Designing an antibody against a KTSC domain-containing protein

The target is a KTSC domain-containing protein from Bacteroidota: MKNLLFILLFPLLSCQGQDCSKLPATFQSYDQAVELVRSSEFKIDETVNTSKSSWIRGAEYYSCDGITGFFILTTDKQDYIYRDMPVEIWDGFKNADSFGSYYNSHIKGKWLMEL

The starting antibody Fv, with its heavy and light chains each numbered sequentially: VH: QVQLQQSGAELVKPGASVKLSCKASGYTFTSYFMYWVKQRPGQGLEWIGEIIPAPGNANFNEKFKSKATLTVDKSSSTAYMQLSSLTSEDSAVYYCTRVGTVDYWGQGTLVTVSA VL: DIQMTQSPASLSVSVGETVTITCRASENADGAVAWYQQKQGKSPQLLVYASSNLADGVPSRFSGSGSGTQYSLKINSLQSEDFGSYYCQHYEAGSGTFGGGTKLEIK

In silico complex, binder last:
Amino acid sequence: MKNLLFILLFPLLSCQGQDCSKLPATFQSYDQAVELVRSSEFKIDETVNTSKSSWIRGAEYYSCDGITGFFILTTDKQDYIYRDMPVEIWDGFKNADSFGSYYNSHIKGKWLMEL
Amino acid sequence: QVQLQQSGAELVKPGASVKLSCKASGYTFTSYFMYWVKQRPGQGLEWIGEIIPAPGNANFNEKFKSKATLTVDKSSSTAYMQLSSLTSEDSAVYYCTRVGTVDYWGQGTLVTVSA
Amino acid sequence: DIQMTQSPASLSVSVGETVTITCRASENADGAVAWYQQKQGKSPQLLVYASSNLADGVPSRFSGSGSGTQYSLKINSLQSEDFGSYYCQHYEAGSGTFGGGTKLEIK
């Protein structure tokens, strides 16, 4: 019987992320920031289906306090990461009729993460 | 308040290279994308590419990928565009512009390629 | 990148008339369309962003509209200062394609 392998891997390794309060105040690169944010546990951890968009390939939001958070925008060219974005802006984005229009109206030119 | 001050006009020979500068002031340089735009005399606007000052990543219109190189100096809040292997087709006014919900444009730099 | 086909290329009109300039995107532009005015010898100025939002300080006689692949800029009751060139742009992170432009001239 070789079923013991599944029990040990599920609760200890795959479900335990680093608590988001332990994220560094600054990051060394955008790649590091995206990796650390995606692998951490957050109070809000959401994605939206972006298949209706012609250029937005992914959209993810991570908030530690439920007030502001990281927004990760994925395109064919790269990931873009935004910081301190209000949860209200994310709620508007995920429910928008047009993700591109919403991005230009509320996100473009704001919250872009500094290193 | 926000200003994008571009370098002066250039008169250059075919086959040479030129490096144009765009000095930003009045805002947090690393928080905004910077675009470069080409306009030939009597012609429309062409998007050359963008640079994201914090990480230094650049994305290009495919037409300009082998023509232009985009860099930044974060300590002086200055963006640069180098144009290589100049031909008469490269004679144009070149603008830098800060991308946001309110756009700011440099005054333009005239490049004249003359044998 | 999405291509923007702008029409007409030029338009000769009188003060007080209403004009519409259109852009067709090669693919769904997702409402990410801006409009610019450029007067001769000047840098472009933003008029409309995100298809329909007026930039600060732009007169209410300007309006933008559209979705999907079809976008328009409308100028009601033209003023003498409105003559110049107009450009649409599809803006996305990593791309910013312009339309070919419309020269608006006095009749």

Every structure here, and every verdict on whether a mutation strengthens, weakens or preserves binding, is computed rather than measured.

Problem: If we make light A32->S in the first round, do we lose affinity?

Solution: No, predicted affinity is about the same. The alanine, in CDR-L1, rests against target G100. The serine variant cannot be placed reliably, so what its hydroxyl does is unknown. The starting design remains the incumbent, the best design so far.

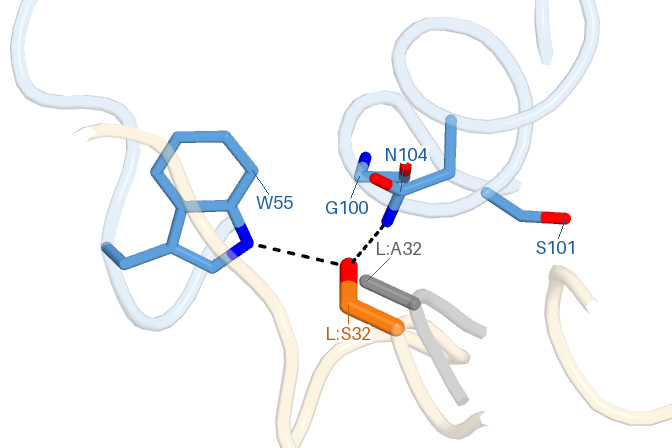
Light A32->S near target W55, G100, S101 and N104, with the old side chain gray, the new one orange and target residues blue. Here and below, any dashes link polar atoms that lie close in one sampled model; the description keeps to bonds found in a majority of the models.

Problem: Is this binder improved by heavy N57->F?

Solution: It appears not; predicted binding worsens. The CDR-H2 asparagine only grazes target Q78, and the variant's position on the target is uncertain, so contacts do not explain the loss. The mutation is dropped.

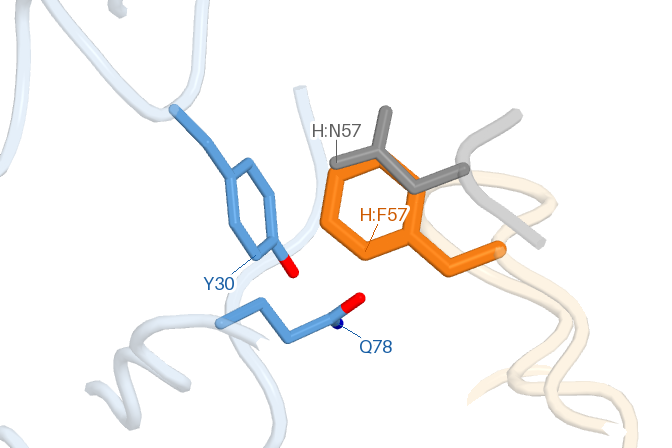
Heavy N57->F with target Y30 and Q78.

Problem: What is the expected outcome of heavy T30->I relative to the incumbent?

Solution: Binding is likely impaired. This CDR-H1 threonine lies against target E114 and hydrogen-bonds to it. Isoleucine is also branched but has no hydroxyl to offer a carboxylate. That may be the cost, though the variant has no dependable model. Threonine stays.

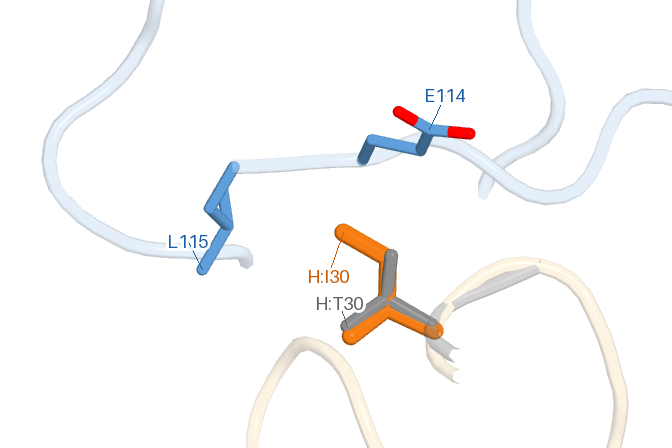
Heavy T30->I with target E114 and L115.

Problem: If we make heavy P55->A, do we lose affinity?

Solution: No, we are predicted to gain it. Alanine keeps the proline's contact with target Y30 and also reaches target L115. Nearby, heavy A54 now touches target L112 and forms a backbone hydrogen bond with target L115, whose backbone also bonds to heavy K74. Removing the proline ring plausibly lets CDR-H2 settle against the end of the target chain. This seems to outweigh losing the bond from heavy S31 to target E114 and the contact of light A32 with target G100. The variant becomes the incumbent.

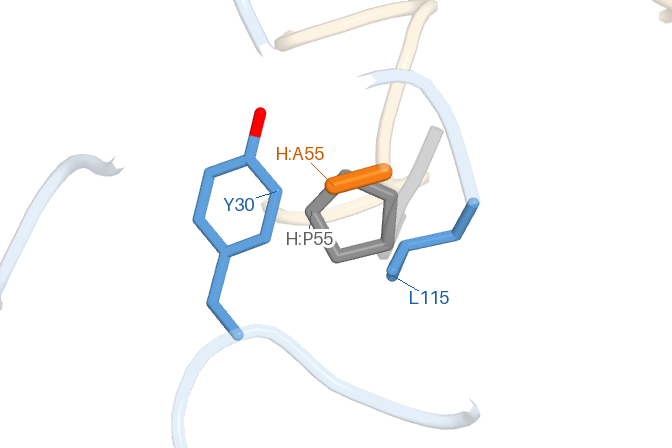
Heavy P55->A with target Y30 and L115.

Problem: Is this binder improved by light E92->S?

Solution: It appears so, by a large predicted margin. Both residues lie against target W55, but the serine's backbone also hydrogen-bonds to target K108. Light A29 gains a backbone bond to target W55, light D30 bonds to the backbone of target F99, and heavy N57 closes on target Q78. A charged carboxylate may be a poor neighbor for the tryptophan, and its removal may let the light-chain loops seat better. This CDR-L3 mutation is carried forward.

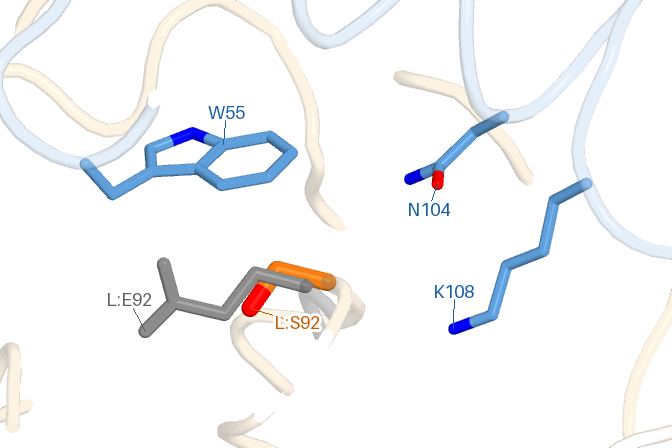
Light E92->S with target W55, N104 and K108.

Problem: How is light G94->R expected to compare with the incumbent?

Solution: Binding is likely much impaired. The CDR-L3 glycine hydrogen-bonds through its backbone to target K77 and Y80, whereas arginine makes no lasting contact. Heavy T30, A54 and N57 also lose interactions, with target E114, L112 and Q78 respectively. The loop probably needs glycine's small size or flexibility to present its backbone, and glycine is retained.

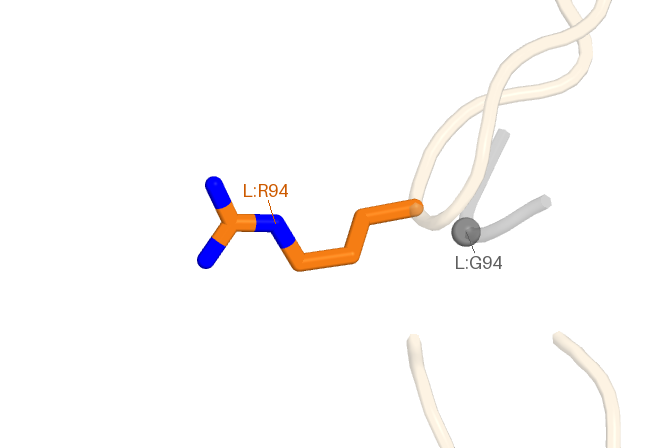
Light G94->R, with the old binder laid onto the new pose and no target residue close enough to draw.

Problem: If we make light S52->D, do we lose affinity?

Solution: Yes, predicted affinity falls. The CDR-L2 serine has no persistent partner. Aspartate hydrogen-bonds to target Q18, but with the antibody in a different pose, so the bond is not simply an addition to the existing interface. The incumbent stands.

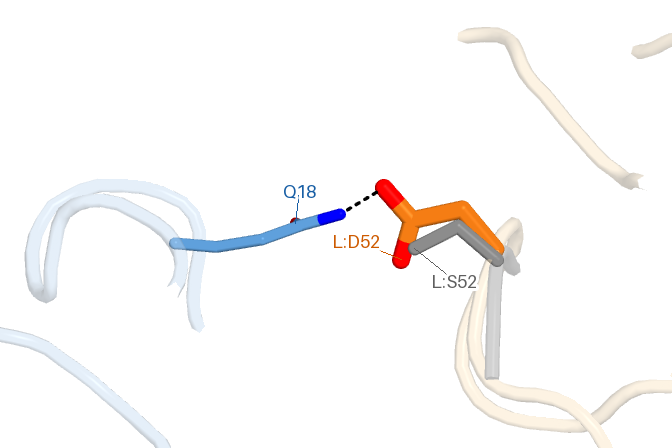
Light S52->D with target Q18, the old binder laid onto the new pose.

Problem: Is the present incumbent improved by heavy N57->F, tried earlier on the starting design?

Solution: It appears not; predicted binding worsens again. The asparagine now sits against target Q78 and hydrogen-bonds to it. Phenylalanine touches target Y30, Q78 and Y80 but cannot form that bond. Wider contact apparently does not make up for a polar partner, although the earlier loss, when the bond was absent, suggests that the ring itself fits poorly. Asparagine stays.

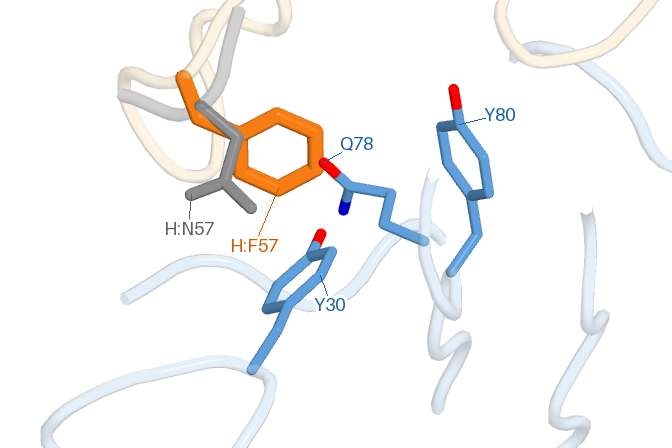
Heavy N57->F with target Y30, Q78 and Y80.

Problem: What outcome is expected from light S92->K?

Solution: Binding is likely far weaker than the incumbent's. Serine contacts target W55 and bonds through its backbone to target K108, while the lysine variant yields no trustworthy placement. A positive charge might be unwelcome near that target lysine, and with glutamate also faring poorly, the site may dislike charge of either sign. The mutation is discarded.

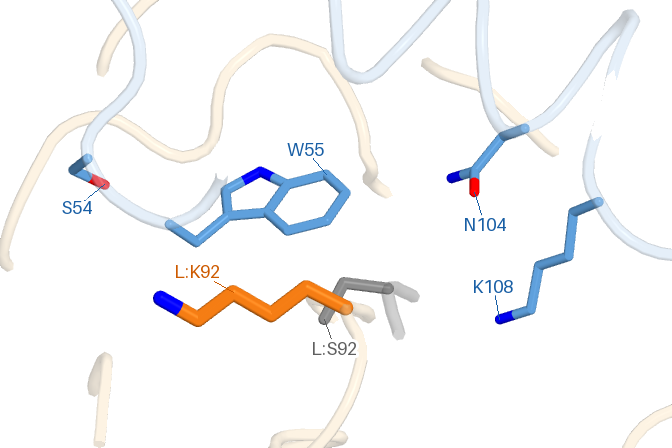
Light S92->K with target S54, W55, N104 and K108, the variant laid onto the earlier design's pose.

Problem: If we make heavy S31->G/heavy N57->F/light A32->S, do we lose affinity?

Solution: Yes, predicted affinity falls sharply. Heavy position 31 only brushes the target before and after. Heavy F57 touches target Y30 and Q78 but gives up the bond to the latter. Light S32 stays against target W55 and adds hydrogen bonds to it, to target N104 and to the backbone of target G100. Meanwhile light A29 loses its bond to target W55, and light D30 loses hold of target F99. The phenylalanine is a suspect, being unfavorable alone, but this round cannot apportion the loss. None of the three is kept.

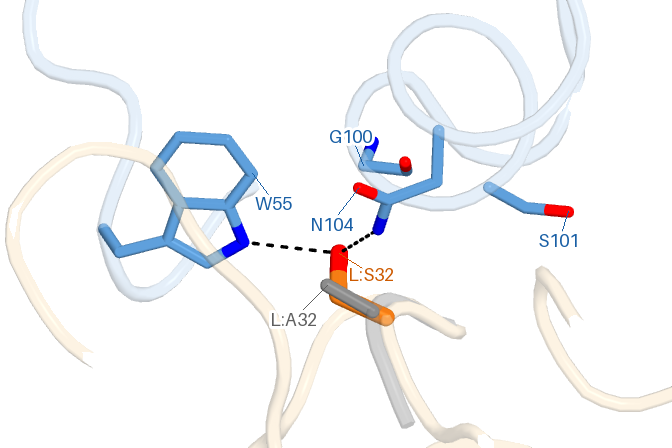
Light A32->S with target W55, G100, S101 and N104.

Problem: Is this binder improved by light S92->N?

Solution: It appears not; predicted binding is much worse. Asparagine still touches target W55, but the backbone bond to target K108 disappears, as do the interactions that light A29, light D30 and heavy N57 gained when serine arrived. A polar amide seems to suit this spot poorly even without a charge. The incumbent holds.

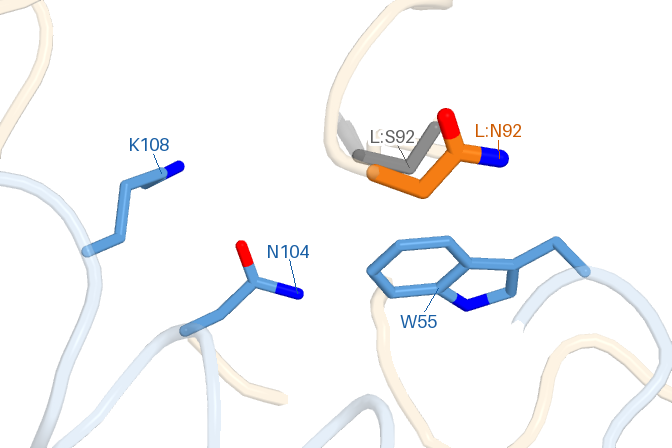
Light S92->N with target W55, N104 and K108.

Problem: What is the expected outcome of light G31->A/light Y49->G/light S92->D?

Solution: Binding is likely much impaired, and the complex cannot be modelled with confidence. In the incumbent, light G31 skims target S98, G100 and S101, framework residue light Y49 leans on target S105, and light S92 engages target W55 and K108. Added bulk, a deleted ring or a carboxylate back beside the tryptophan could each contribute. All three mutations are dropped.

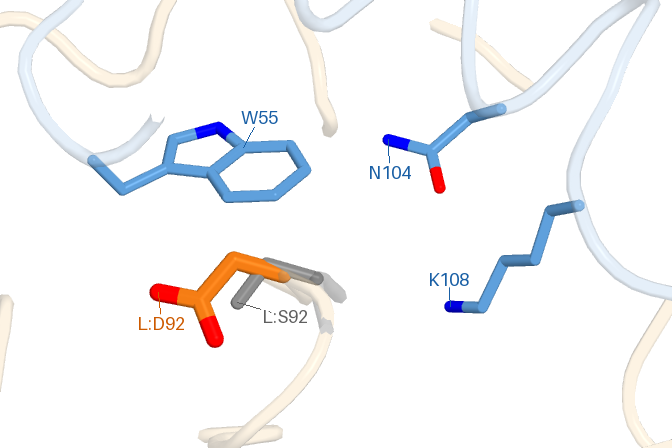
Light S92->D with target W55, N104 and K108.

Problem: If we make light A93->F, do we lose affinity?

Solution: Yes, the predicted loss is large. The CDR-L3 alanine nestles against target Y80 and Y103. A phenyl ring might seem a natural partner for tyrosines, but there may be no room for it, an inference that the variant's uncertain placement cannot confirm. The incumbent is unchanged.

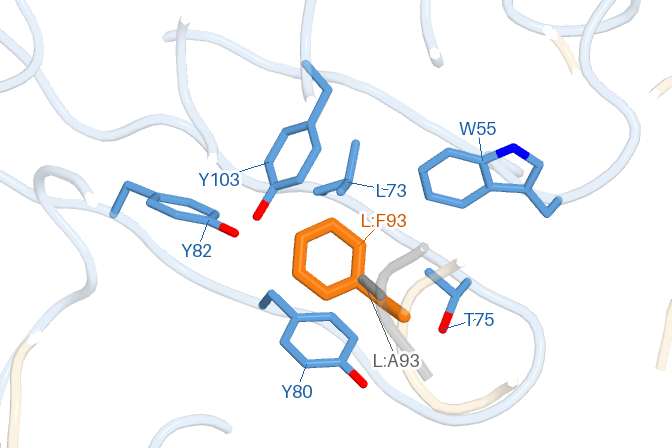
Light A93->F with target W55, L73, T75, Y80, Y82 and Y103.

Problem: Is this binder improved by light E27->T/light N53->Q/light G94->F?

Solution: It appears not; predicted binding worsens greatly, and no reliable complex emerges. In the incumbent, light E27 and N53 only graze target S54 and S105 respectively, while light G94 makes backbone bonds to target K77 and Y80. The arginine result makes replacing that glycine the likeliest cause, though it is not isolated here. The set is rejected.

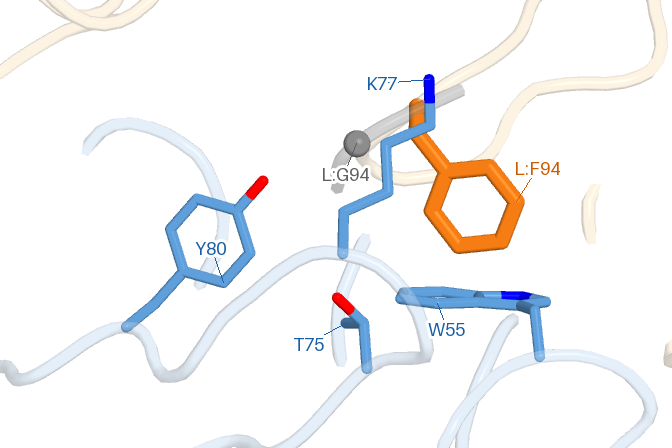
Light G94->F with target W55, T75, K77 and Y80.

Problem: How is light D30->E expected to fare against the incumbent?

Solution: Binding is likely much impaired. The CDR-L1 aspartate anchors a web of side-chain and backbone hydrogen bonds with target S53 and S98 through S101. Glutamate keeps target S53 and G100 and picks up S54, but lets go of S98, F99 and S101. Light N28, A29 and A32 lose interactions too, and new contacts by heavy I52 and light A93 do not compensate. Since the charge is unchanged, the extra methylene probably spoils the geometry. Aspartate stays.

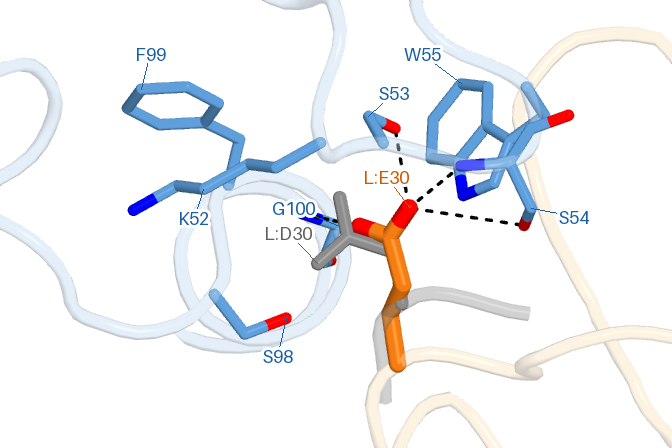
Light D30->E with target K52, S53, S54, W55, S98, F99 and G100.

Problem: If we make light V33->L/light S92->F/light A93->P, do we lose affinity?

Solution: No, we are predicted to gain a great deal. Light position 33 only brushes target N104 either way. Light F92 gives up serine's backbone bond to target K108 but extends from target W55 to I56, L73, T75, G100 and Y103, a largely nonpolar pocket. Light P93 keeps alanine's contacts with target Y80 and Y103 and adds L73. Heavy S31 bonds to target E114, heavy G100 bonds to target K108 and heavy I52 meets target Y30, while heavy T30 and A54 lose some packing.

Burying the ring is an attractive explanation, with proline perhaps stiffening the loop, but no mutation here is tested alone. All three enter the new incumbent.

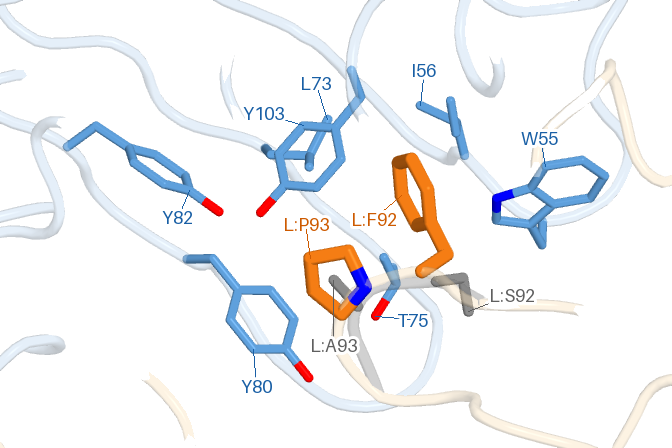
Light S92->F/light A93->P with target W55, I56, L73, T75, Y80, Y82 and Y103.

Problem: Is this binder improved by heavy S31->R/light A29->L/light D30->F?

Solution: It appears not; predicted binding is far worse, with no dependable placement. In the incumbent, heavy S31 bonds to target E114, light A29 grazes target W55, and light D30 bonds along target S98 through S101. Phenylalanine cannot make the aspartate's side-chain bonds, a plausible cause, though the other enlargements may contribute. None is adopted.

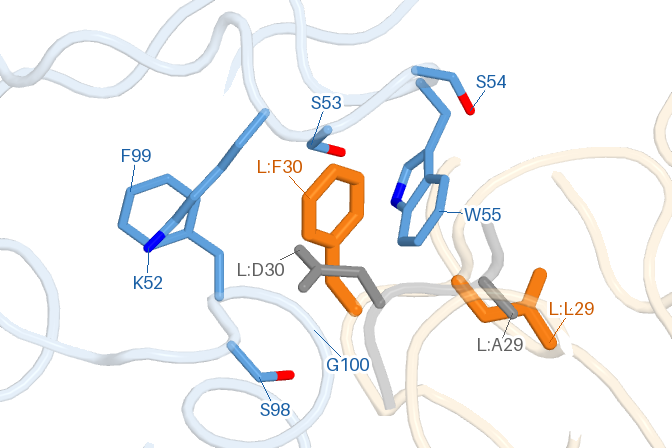
Light D30->F/light A29->L with target K52, S53, S54, W55, S98, F99 and G100, the variant laid onto the earlier design's pose.

Problem: What is the expected outcome of heavy S31->P?

Solution: Binding is likely comparable to the incumbent's. Proline trades the serine's hydrogen bond to target E114 for simple contact with that residue, and light E27 no longer rests against target S54. The serine's bond seems dispensable, but with no gain the incumbent stays.

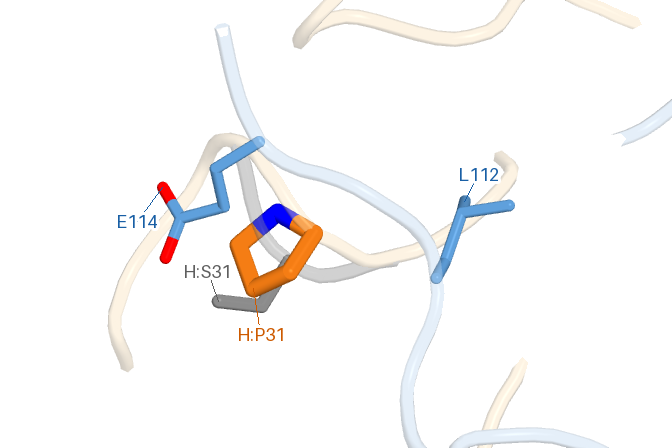
Heavy S31->P with target L112 and E114.

The best design overall carries heavy P55->A/light V33->L/light E92->F/light A93->P. Its interface is modelled with confidence, and it is predicted to bind far better than the start.

Its sequence is: VH: QVQLQQSGAELVKPGASVKLSCKASGYTFTSYFMYWVKQRPGQGLEWIGEIIPAAGNANFNEKFKSKATLTVDKSSSTAYMQLSSLTSEDSAVYYCTRVGTVDYWGQGTLVTVSA VL: DIQMTQSPASLSVSVGETVTITCRASENADGALAWYQQKQGKSPQLLVYASSNLADGVPSRFSGSGSGTQYSLKINSLQSEDFGSYYCQHYFPGSGTFGGGTKLEIK

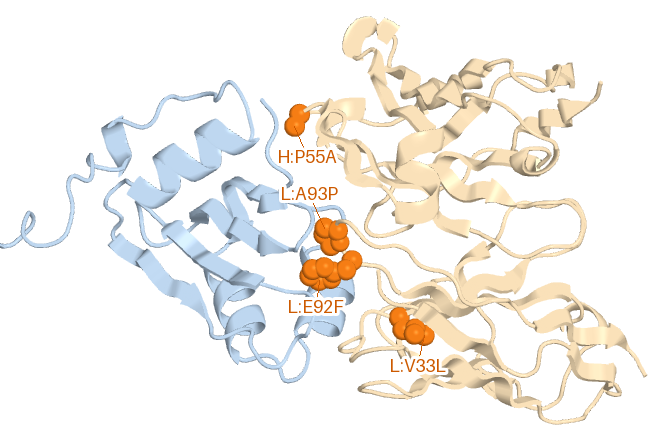
The whole final complex, with the target pale blue, the binder pale orange and side chains that differ from the start as orange spheres.

So what does this target want? In the light chain, the predictions favor phenylalanine at 92 in the pocket around target W55, L73 and Y103, in company with proline at 93 and leucine at 33. They favor a short aspartate at light 30 to bond with target S98 through S101, and glycine at light 94 to present its backbone to target Y80.

In the heavy chain, they favor threonine's hydroxyl at 30 facing target E114, asparagine's amide at 57 facing target Q78, and alanine over proline at 55 beside target Y30. Heavy 31 tolerates serine or proline. Heavy F33, E50, I52 and N59 surround target Y80, and heavy D103 forms a salt bridge with target K108, though none of these is varied.

The predictions disfavor charged residues or asparagine at light 92, bulky side chains at light 93 and 94, a longer acid at light 30, aspartate at light 52, isoleucine at heavy 30 and phenylalanine at heavy 57. New contacts appear to help only when the surrounding loops keep their fit.